User: The target is a DUF6318 domain-containing protein from Geodermatophilaceae.

Target sequence: MTRRWSLRLLACLGAGALVLTGCSEKQEASDALPSSSSAAPTEDELPPLGPEDMPMPEEARTQDAAGAEAFVRYYIDLINRTSTVMDAKPLRDLSDGCRDCDRIATNTEADGAAGHSYRGGEIEIASFPAPLLKESTASIALRINQAPLSVVDAAGQSIDGGSDAYTDLPAGIGLAWDASRSTWLMTDFTVG

Starting minibinder: SIDEEIKELKKLLKEKEGLDVSEVSNEQFEIYLDAFIIPFSKYGMDPDDFLKLFAKFLRRFLGV

Co-folded model of the target and the binder:
């Protein structure tokens, strides 16, 4: 029984090893809080995360299995966002030591700098078994589909680097909870 | 059968690599196995190397 062959998320499996390893901010924000306190306190809101056009939903901000699932769905939406906005910063900001996340981000940045953009390539989740949760980590195994991807140049012409559609690709995801920002971070993302 | 193969592979991981994956459902385990195998199908691999590398792959996601 033959599975689908190569991994082609956004056709971002460029050459070379990723060099970025675990380079997130090490400084904890030391703000106990900025509160306006003369009236009713309003500091029950978390600082927003994610880009302004696609903010992280509150459902992803809980340290439990439901939050882990919501975060993974959101991260996939951020990957898909690169089909309309060649901005990979959120992928880096919401990962820590995730080599394949960094590879996707680096390839998106390189394509954007070259004046290229993406058409298609949307990833959808085909199945999502319950996460395996530990104290500060979550382990996810899921299956995804990806629409055909084209890379287009500034004139809108297809160029090399696209891929055919993929169905039912297996993927492994590792998450770690970042208490300082009250969010999950991608630590591993492997698609078969 | 696939379920029998998964049972045997889980047993070997515990016996040979010290990795207990009993809390991983068979559905999750199959997805991890597929994610691992597809990249390696091109290379051919000694069975002992397969088990070590698969255990290393699983440890990344299970946090052990």
């Amino acid at each position: 029984m033959t599975r689908r062959w190569s991994l082609r998320l956004l056709a971002c499996l460029g050459a070379g090893a990723l060099v970025l390893t675990g380079c997130s901010e090490k400084q904890e924000a030391s703000d106990a809080l900025p509160s306006s306190s003369s009236a009713a306190p309003t500091e029950d809101e978390l600082p927003p995360l994610g880009p302004e056009d696609m903010p992280m939903p509150e459902e992803a901000r809980t340290q439990d299995a439901a939050g882990a699932e919501a975060f993974v769905r959101y991260y996939i939406d951020l990957i898909n966002r690169t089909s309309t906005v060649m901005d990979a910063k959120p992928l880096r900001d919401l990962s820590d030591g995730c080599r394949d996340c960094d590879r996707i981000a680096t390839n998106t940045e390189a394509d954007g700098a070259a004046g290229h953009s993406y058409r298609g390539g949307e990833i959808e989740i085909a199945s999502f078994p319950a996460p395996l949760l530990k104290e500060s980590t979550a382990s996810i195994a899921l299956r995804i589909n990806q629409a055909p991807l084209s890379v287009v140049d500034a004139a809108g012409q297809s160029i090399d680097g696209g891929s055919d559609a993929y169905t039912d690709l297996p993927a492994g995801i590792g998450l770690a909870w970042d208490a300082s920002r009250s969010t999950w971070l991608m630590t591993d993302f492997t698609v078969g | 059968s696939i379920d029998e193969e998964i049972k045997e592979l889980k047993k070997l991981l515990k016996e040979k690599e010290g990795l207990d994956v009993s809390e991983v459902s068979n559905e999750q385990f199959e997805i991890y196995l597929d994610a691992f195998i597809i990249p390696f199908s091109k290379y051919g691999m000694d069975p002992d190397d397969f088990l070590k590398l698969f255990a290393k792959f699983l440890r990344r996601f299970l946090g052990v």

All structures and binding outcomes here are computed predictions, not measurements.

What does Q28→N/F61→R do? Binder Q28, in helix 2, hydrogen-bonds to the target's A130 backbone and touches A141. Binder F61, in helix 3, rests on target G172, I173 and D188, its backbone bonding to S139.

Model: Predicted affinity falls, so the starting design remains the reference, the best so far. No reliable pose emerges. Asparagine may be too short for the hydrogen bond, or arginine may suit the phenylalanine's site poorly.

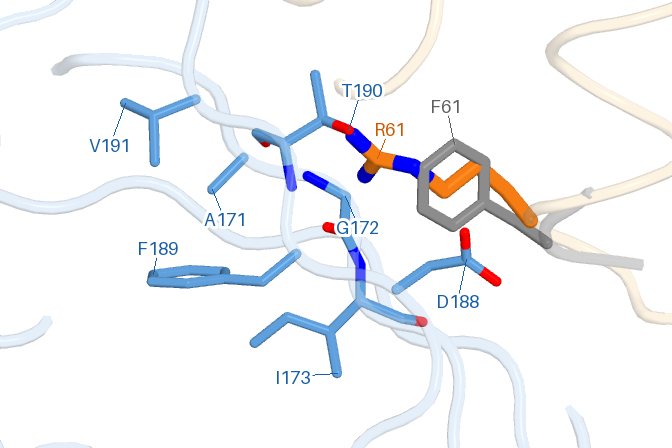
F61→R overlaid on the earlier pose near target G172, I173 and D188, with the old side chain gray, the new orange and the target blue. Throughout, dashed lines are the polar contacts of just the one model drawn; the text counts only contacts that most of the models share.

User: What about E30→L/L62→K? Binder E30, in helix 2, grazes target R143, while binder L62, in helix 3, brushes target L132, K134 and S139.

Model: This variant is expected to be a weaker binder, and its placement is uncertain. Removing a negative charge and adding a positive one may be unfavorable near the target's R143 and K134.

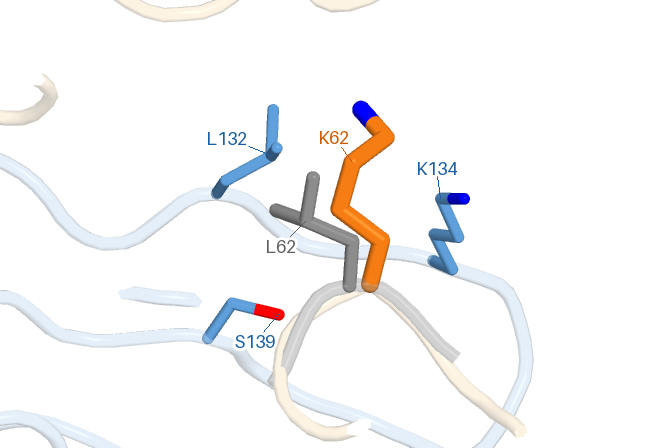
L62→K overlaid on the earlier pose beside target L132, K134 and S139.

User: And I31→F/A35→F, in helix 2? Binder I31 nestles among target P129, A141, L142, R143 and P170, and binder A35 also meets P170.

Model: Predicted affinity drops, with no dependable pose. Two aromatic rings probably crowd this closely fitting face, though either alone could be responsible.

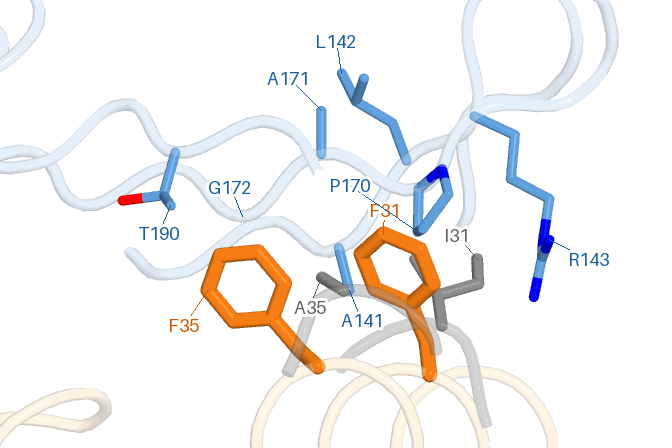
I31→F/A35→F with target A141, L142, R143 and P170.

User: How does I38→H/F61→S fare? Binder I38, in helix 2, touches target W5, P170 and G192, and binder F61 covers the target's G172 patch.

Model: Weaker binding is predicted, and the new contacts are unclear. Both mutations trade hydrophobic side chains for more polar ones, which plausibly costs packing.

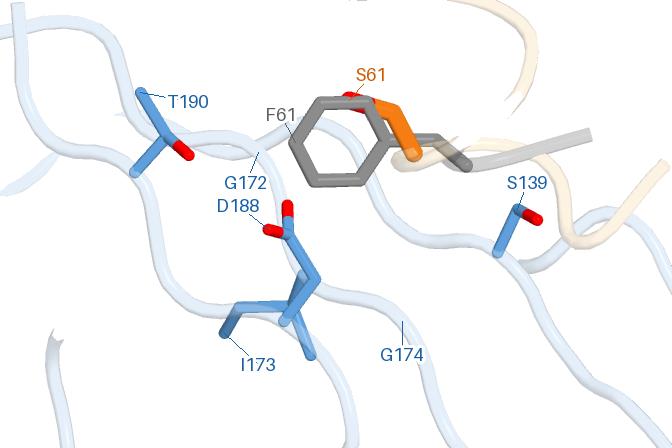
F61→S near target S139, G172, I173 and D188.

User: What if those same residues, on the same patches, change by I38→R/F61→I?

Model: Predicted affinity rises sharply, and this variant becomes the reference. The pose shifts, and binder E30 gains a salt bridge to target R143. Binder R38 lies against target P170 and G192, though close to the like charge of R143. Binder I61 keeps the backbone bond to target S139 and touches G172 and D188. A compact hydrophobic residue may seat helix 3 better than a ring or a polar group, but this pair cannot show which mutation matters.

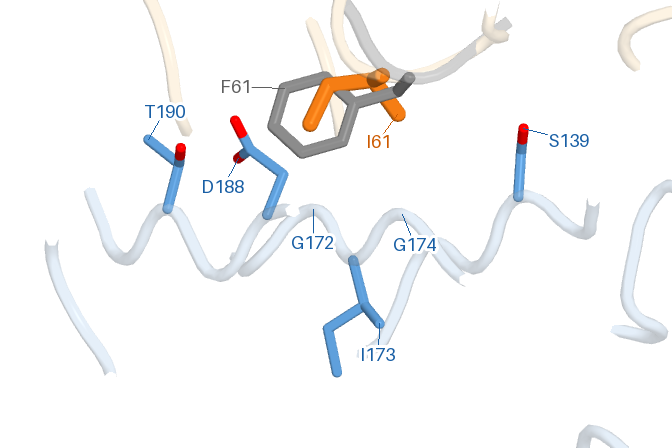
F61→I near target S139, G172 and D188.

User: What does Y32→W do? Binder Y32, in helix 2, hydrogen-bonds to the target's I140 backbone and lies across I140, A141 and G172.

Model: Predicted affinity is about the same, so the reference keeps Y32. Tryptophan also bonds to that backbone and contacts target S139, I140 and A141, while binder I31 loses touch with target L142. Either hydrogen-bonding aromatic seems to serve.

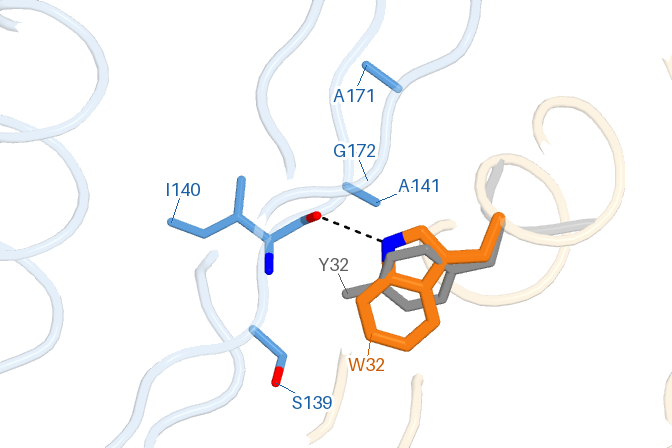
Y32→W against target S139, I140 and A141.

User: And Y32→V, replacing the same tyrosine over target I140?

Model: A much weaker binder is expected, with no trustworthy pose. Valine has neither the broad ring nor the side-chain hydrogen bond that tyrosine and tryptophan share, so at least one of those features likely matters.

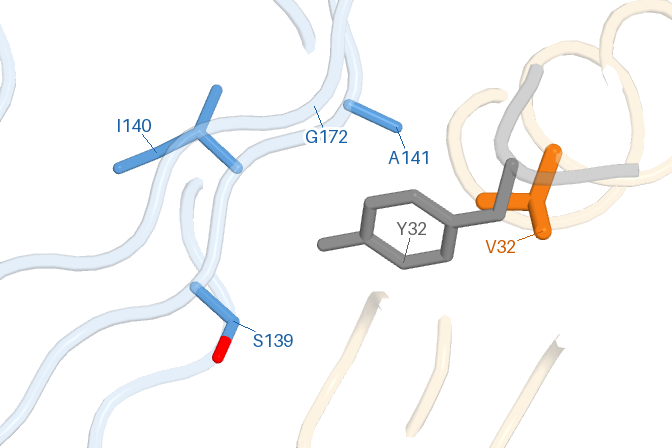
Y32→V beside target I140, A141 and G172.

User: What about E23→W/Y32→W? Besides the tyrosine, this changes binder loop residue E23, which touches target L132 and forms a salt bridge with K134.

Model: Predicted affinity falls steeply, and the binder cannot be placed reliably. Since Y32→W alone is tolerated, E23→W is the likely cause, perhaps through the lost salt bridge or added bulk.

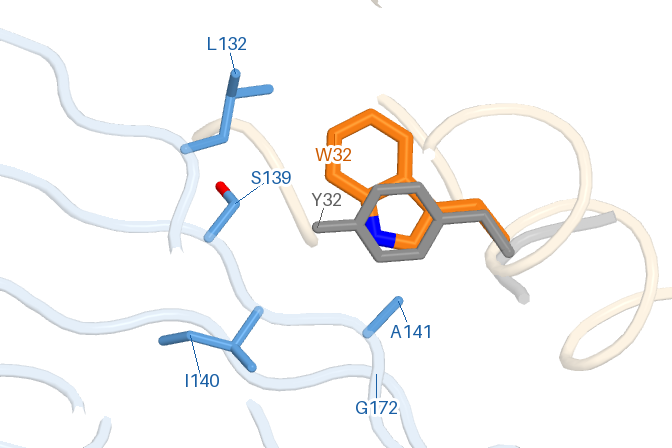
Y32→W in the double variant, near target L132, I140 and A141.

User: How about I61→F/V64→E? Binder I61 sits on target G172 and D188, and the binder's terminal V64 only skims target K134.

Model: This is expected to be a weaker binder. Binder F61 keeps those contacts and adds target I173 and T190, while target K134 gains a salt bridge from binder E64 and a backbone hydrogen bond from binder L62. However, binder Q28 loses its bond to target A130, and binder F57 leaves target T190. Local gains may come at the expense of the fit elsewhere.

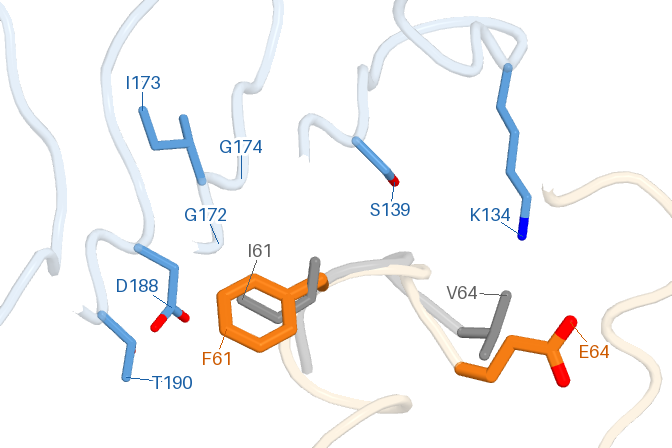
I61→F/V64→E with target K134, G172, D188 and T190.

User: What happens with Q28→F, at the glutamine that bonds to the target's A130 backbone?

Model: Predicted affinity hardly moves, and the reference stands. In a shifted pose, the ring meets target L132, S139, I140 and A141, and binder V24 replaces E23 against target L132. The glutamine's hydrogen bond goes, as do binder E30's salt bridge and binder R60's packing on target D188. Gains and losses appear to cancel.

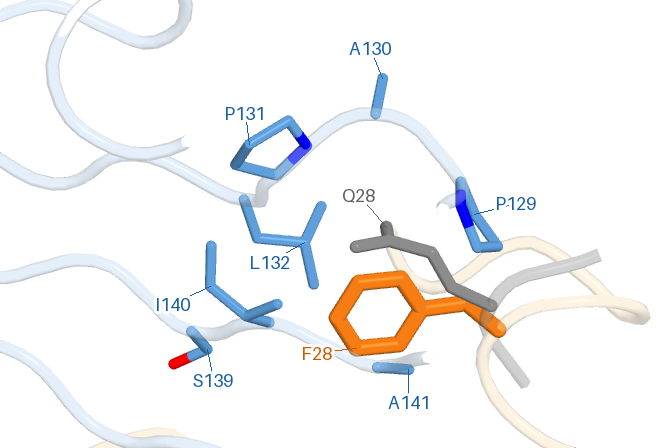
Q28→F among target A130, L132, S139 and A141.

User: And I31→V/I61→V? These isoleucines occupy the target's patches around P170 and G172, respectively.

Model: Far weaker binding is predicted, without a credible pose. Each side chain loses just one carbon, suggesting that at least one site needs isoleucine's full reach.

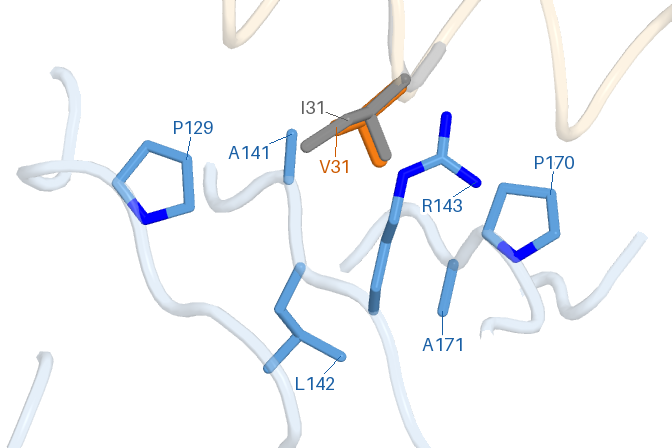
I31→V overlaid on the earlier pose near target P129, A141 and P170.

User: What does V64→E do alone, at the valine that grazes target K134?

Model: Predicted affinity is essentially unchanged, so V64 stays. The glutamate makes only glancing contact with target K134, although binder L62 gains its backbone bond there. This points to I61→F as the cause of the earlier paired loss, and supports isoleucine at 61.

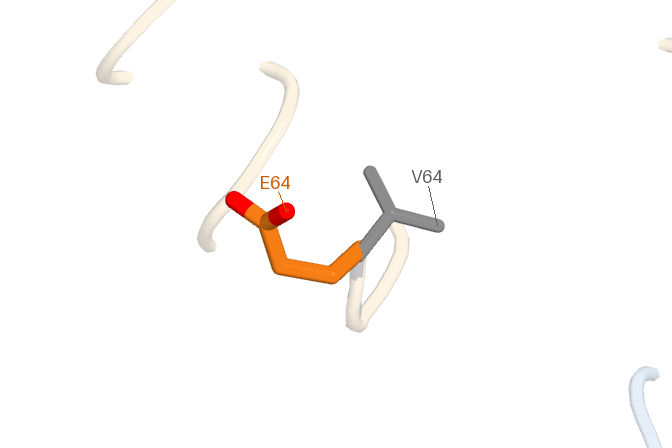
V64→E, with the old binder overlaid on the new pose and no target residue close enough to draw.

User: What about E30→D/I31→N? Binder E30 pairs with target R143, and binder I31 fills the neighboring patch around target A141 and P170.

Model: Predicted affinity falls a long way, leaving no convincing pose. Aspartate may not reach the arginine, and asparagine puts a polar amide on a largely nonpolar patch. Either could contribute.

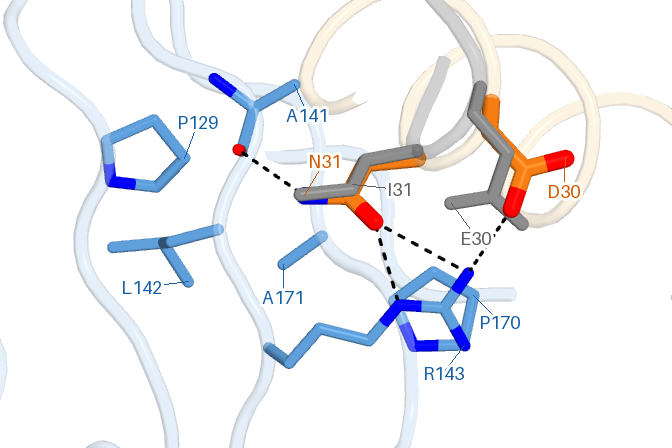
E30→D/I31→N near target A141, R143 and P170.

User: And I31→V/L62→V? Binder I31 fills that same patch, while binder L62 lightly touches target L132, K134, T137 and S139.

Model: The variant is expected to be a much weaker binder, and its contacts are uncertain. Both variants carrying I31→V suffer heavily, which casts suspicion on that mutation without isolating it. Valine's low helix propensity could also matter at either position.

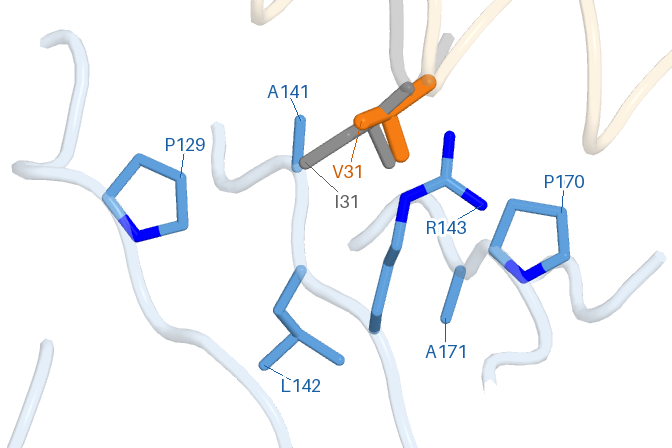
I31→V beside target P129, L142 and P170.

User: What does P39→R do? Binder P39, in helix 2, rests against target G192.

Model: Predicted affinity rises, making this the new reference. Binder R39 forms a salt bridge with target D100, hydrogen-bonds to the V191 backbone and lies against T190. These gains seem to outweigh the like charge of nearby target R103, and removing proline may also steady the helix.

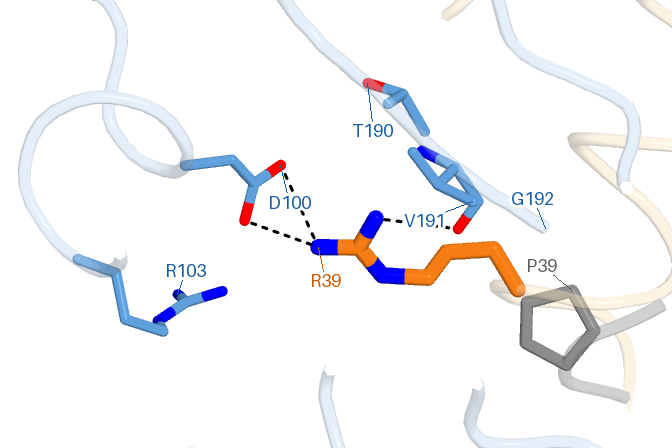
P39→R with target D100, R103, T190 and V191.

User: Which design is best overall, and what does this target want from a binder?

Model: The best carries I38→R/P39→R/F61→I. It has a confidently modelled interface and is expected to bind far more strongly than the start.

Final sequence: SIDEEIKELKKLLKEKEGLDVSEVSNEQFEIYLDAFIRRFSKYGMDPDDFLKLFAKFLRRILGV

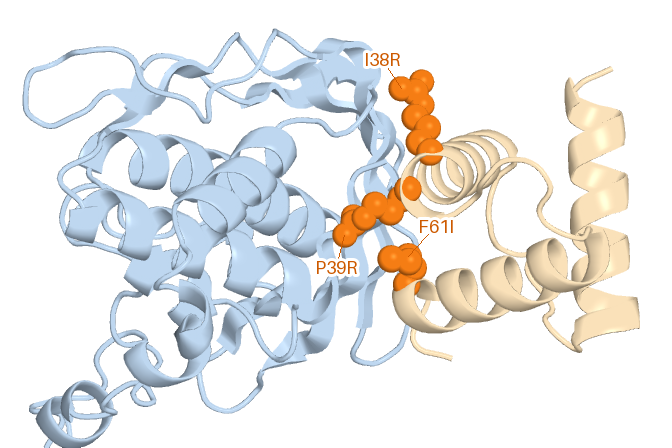
The final complex, with the target pale blue, the binder pale orange and the mutated side chains as orange spheres.

The predictions favor a closely fitted core: binder I31 between target P129, A141 and P170, a hydrogen-bonding aromatic at 32 over target I140, and isoleucine at 61 against target G172. The case for position 32 rests on single mutations, while those for 31 and 61 are inferred from pairs.

Around that core, they favor arginine at 39 reaching target D100 and, probably, glutamate at 23 beside target K134. Binder D34 and R60 form modelled salt bridges with target R143 and D188, respectively, though neither is varied. Arginine fits at 38, but its own contribution is unknown. Position 28 accepts glutamine or phenylalanine, and 64 accepts valine or glutamate.

The predictions argue against valine at 32. Less directly, they discourage tryptophan at 23, shorter or polar residues at 31 and 61, phenylalanine at 61, paired rings at 31 and 35, and making 30 and 62 jointly more positive.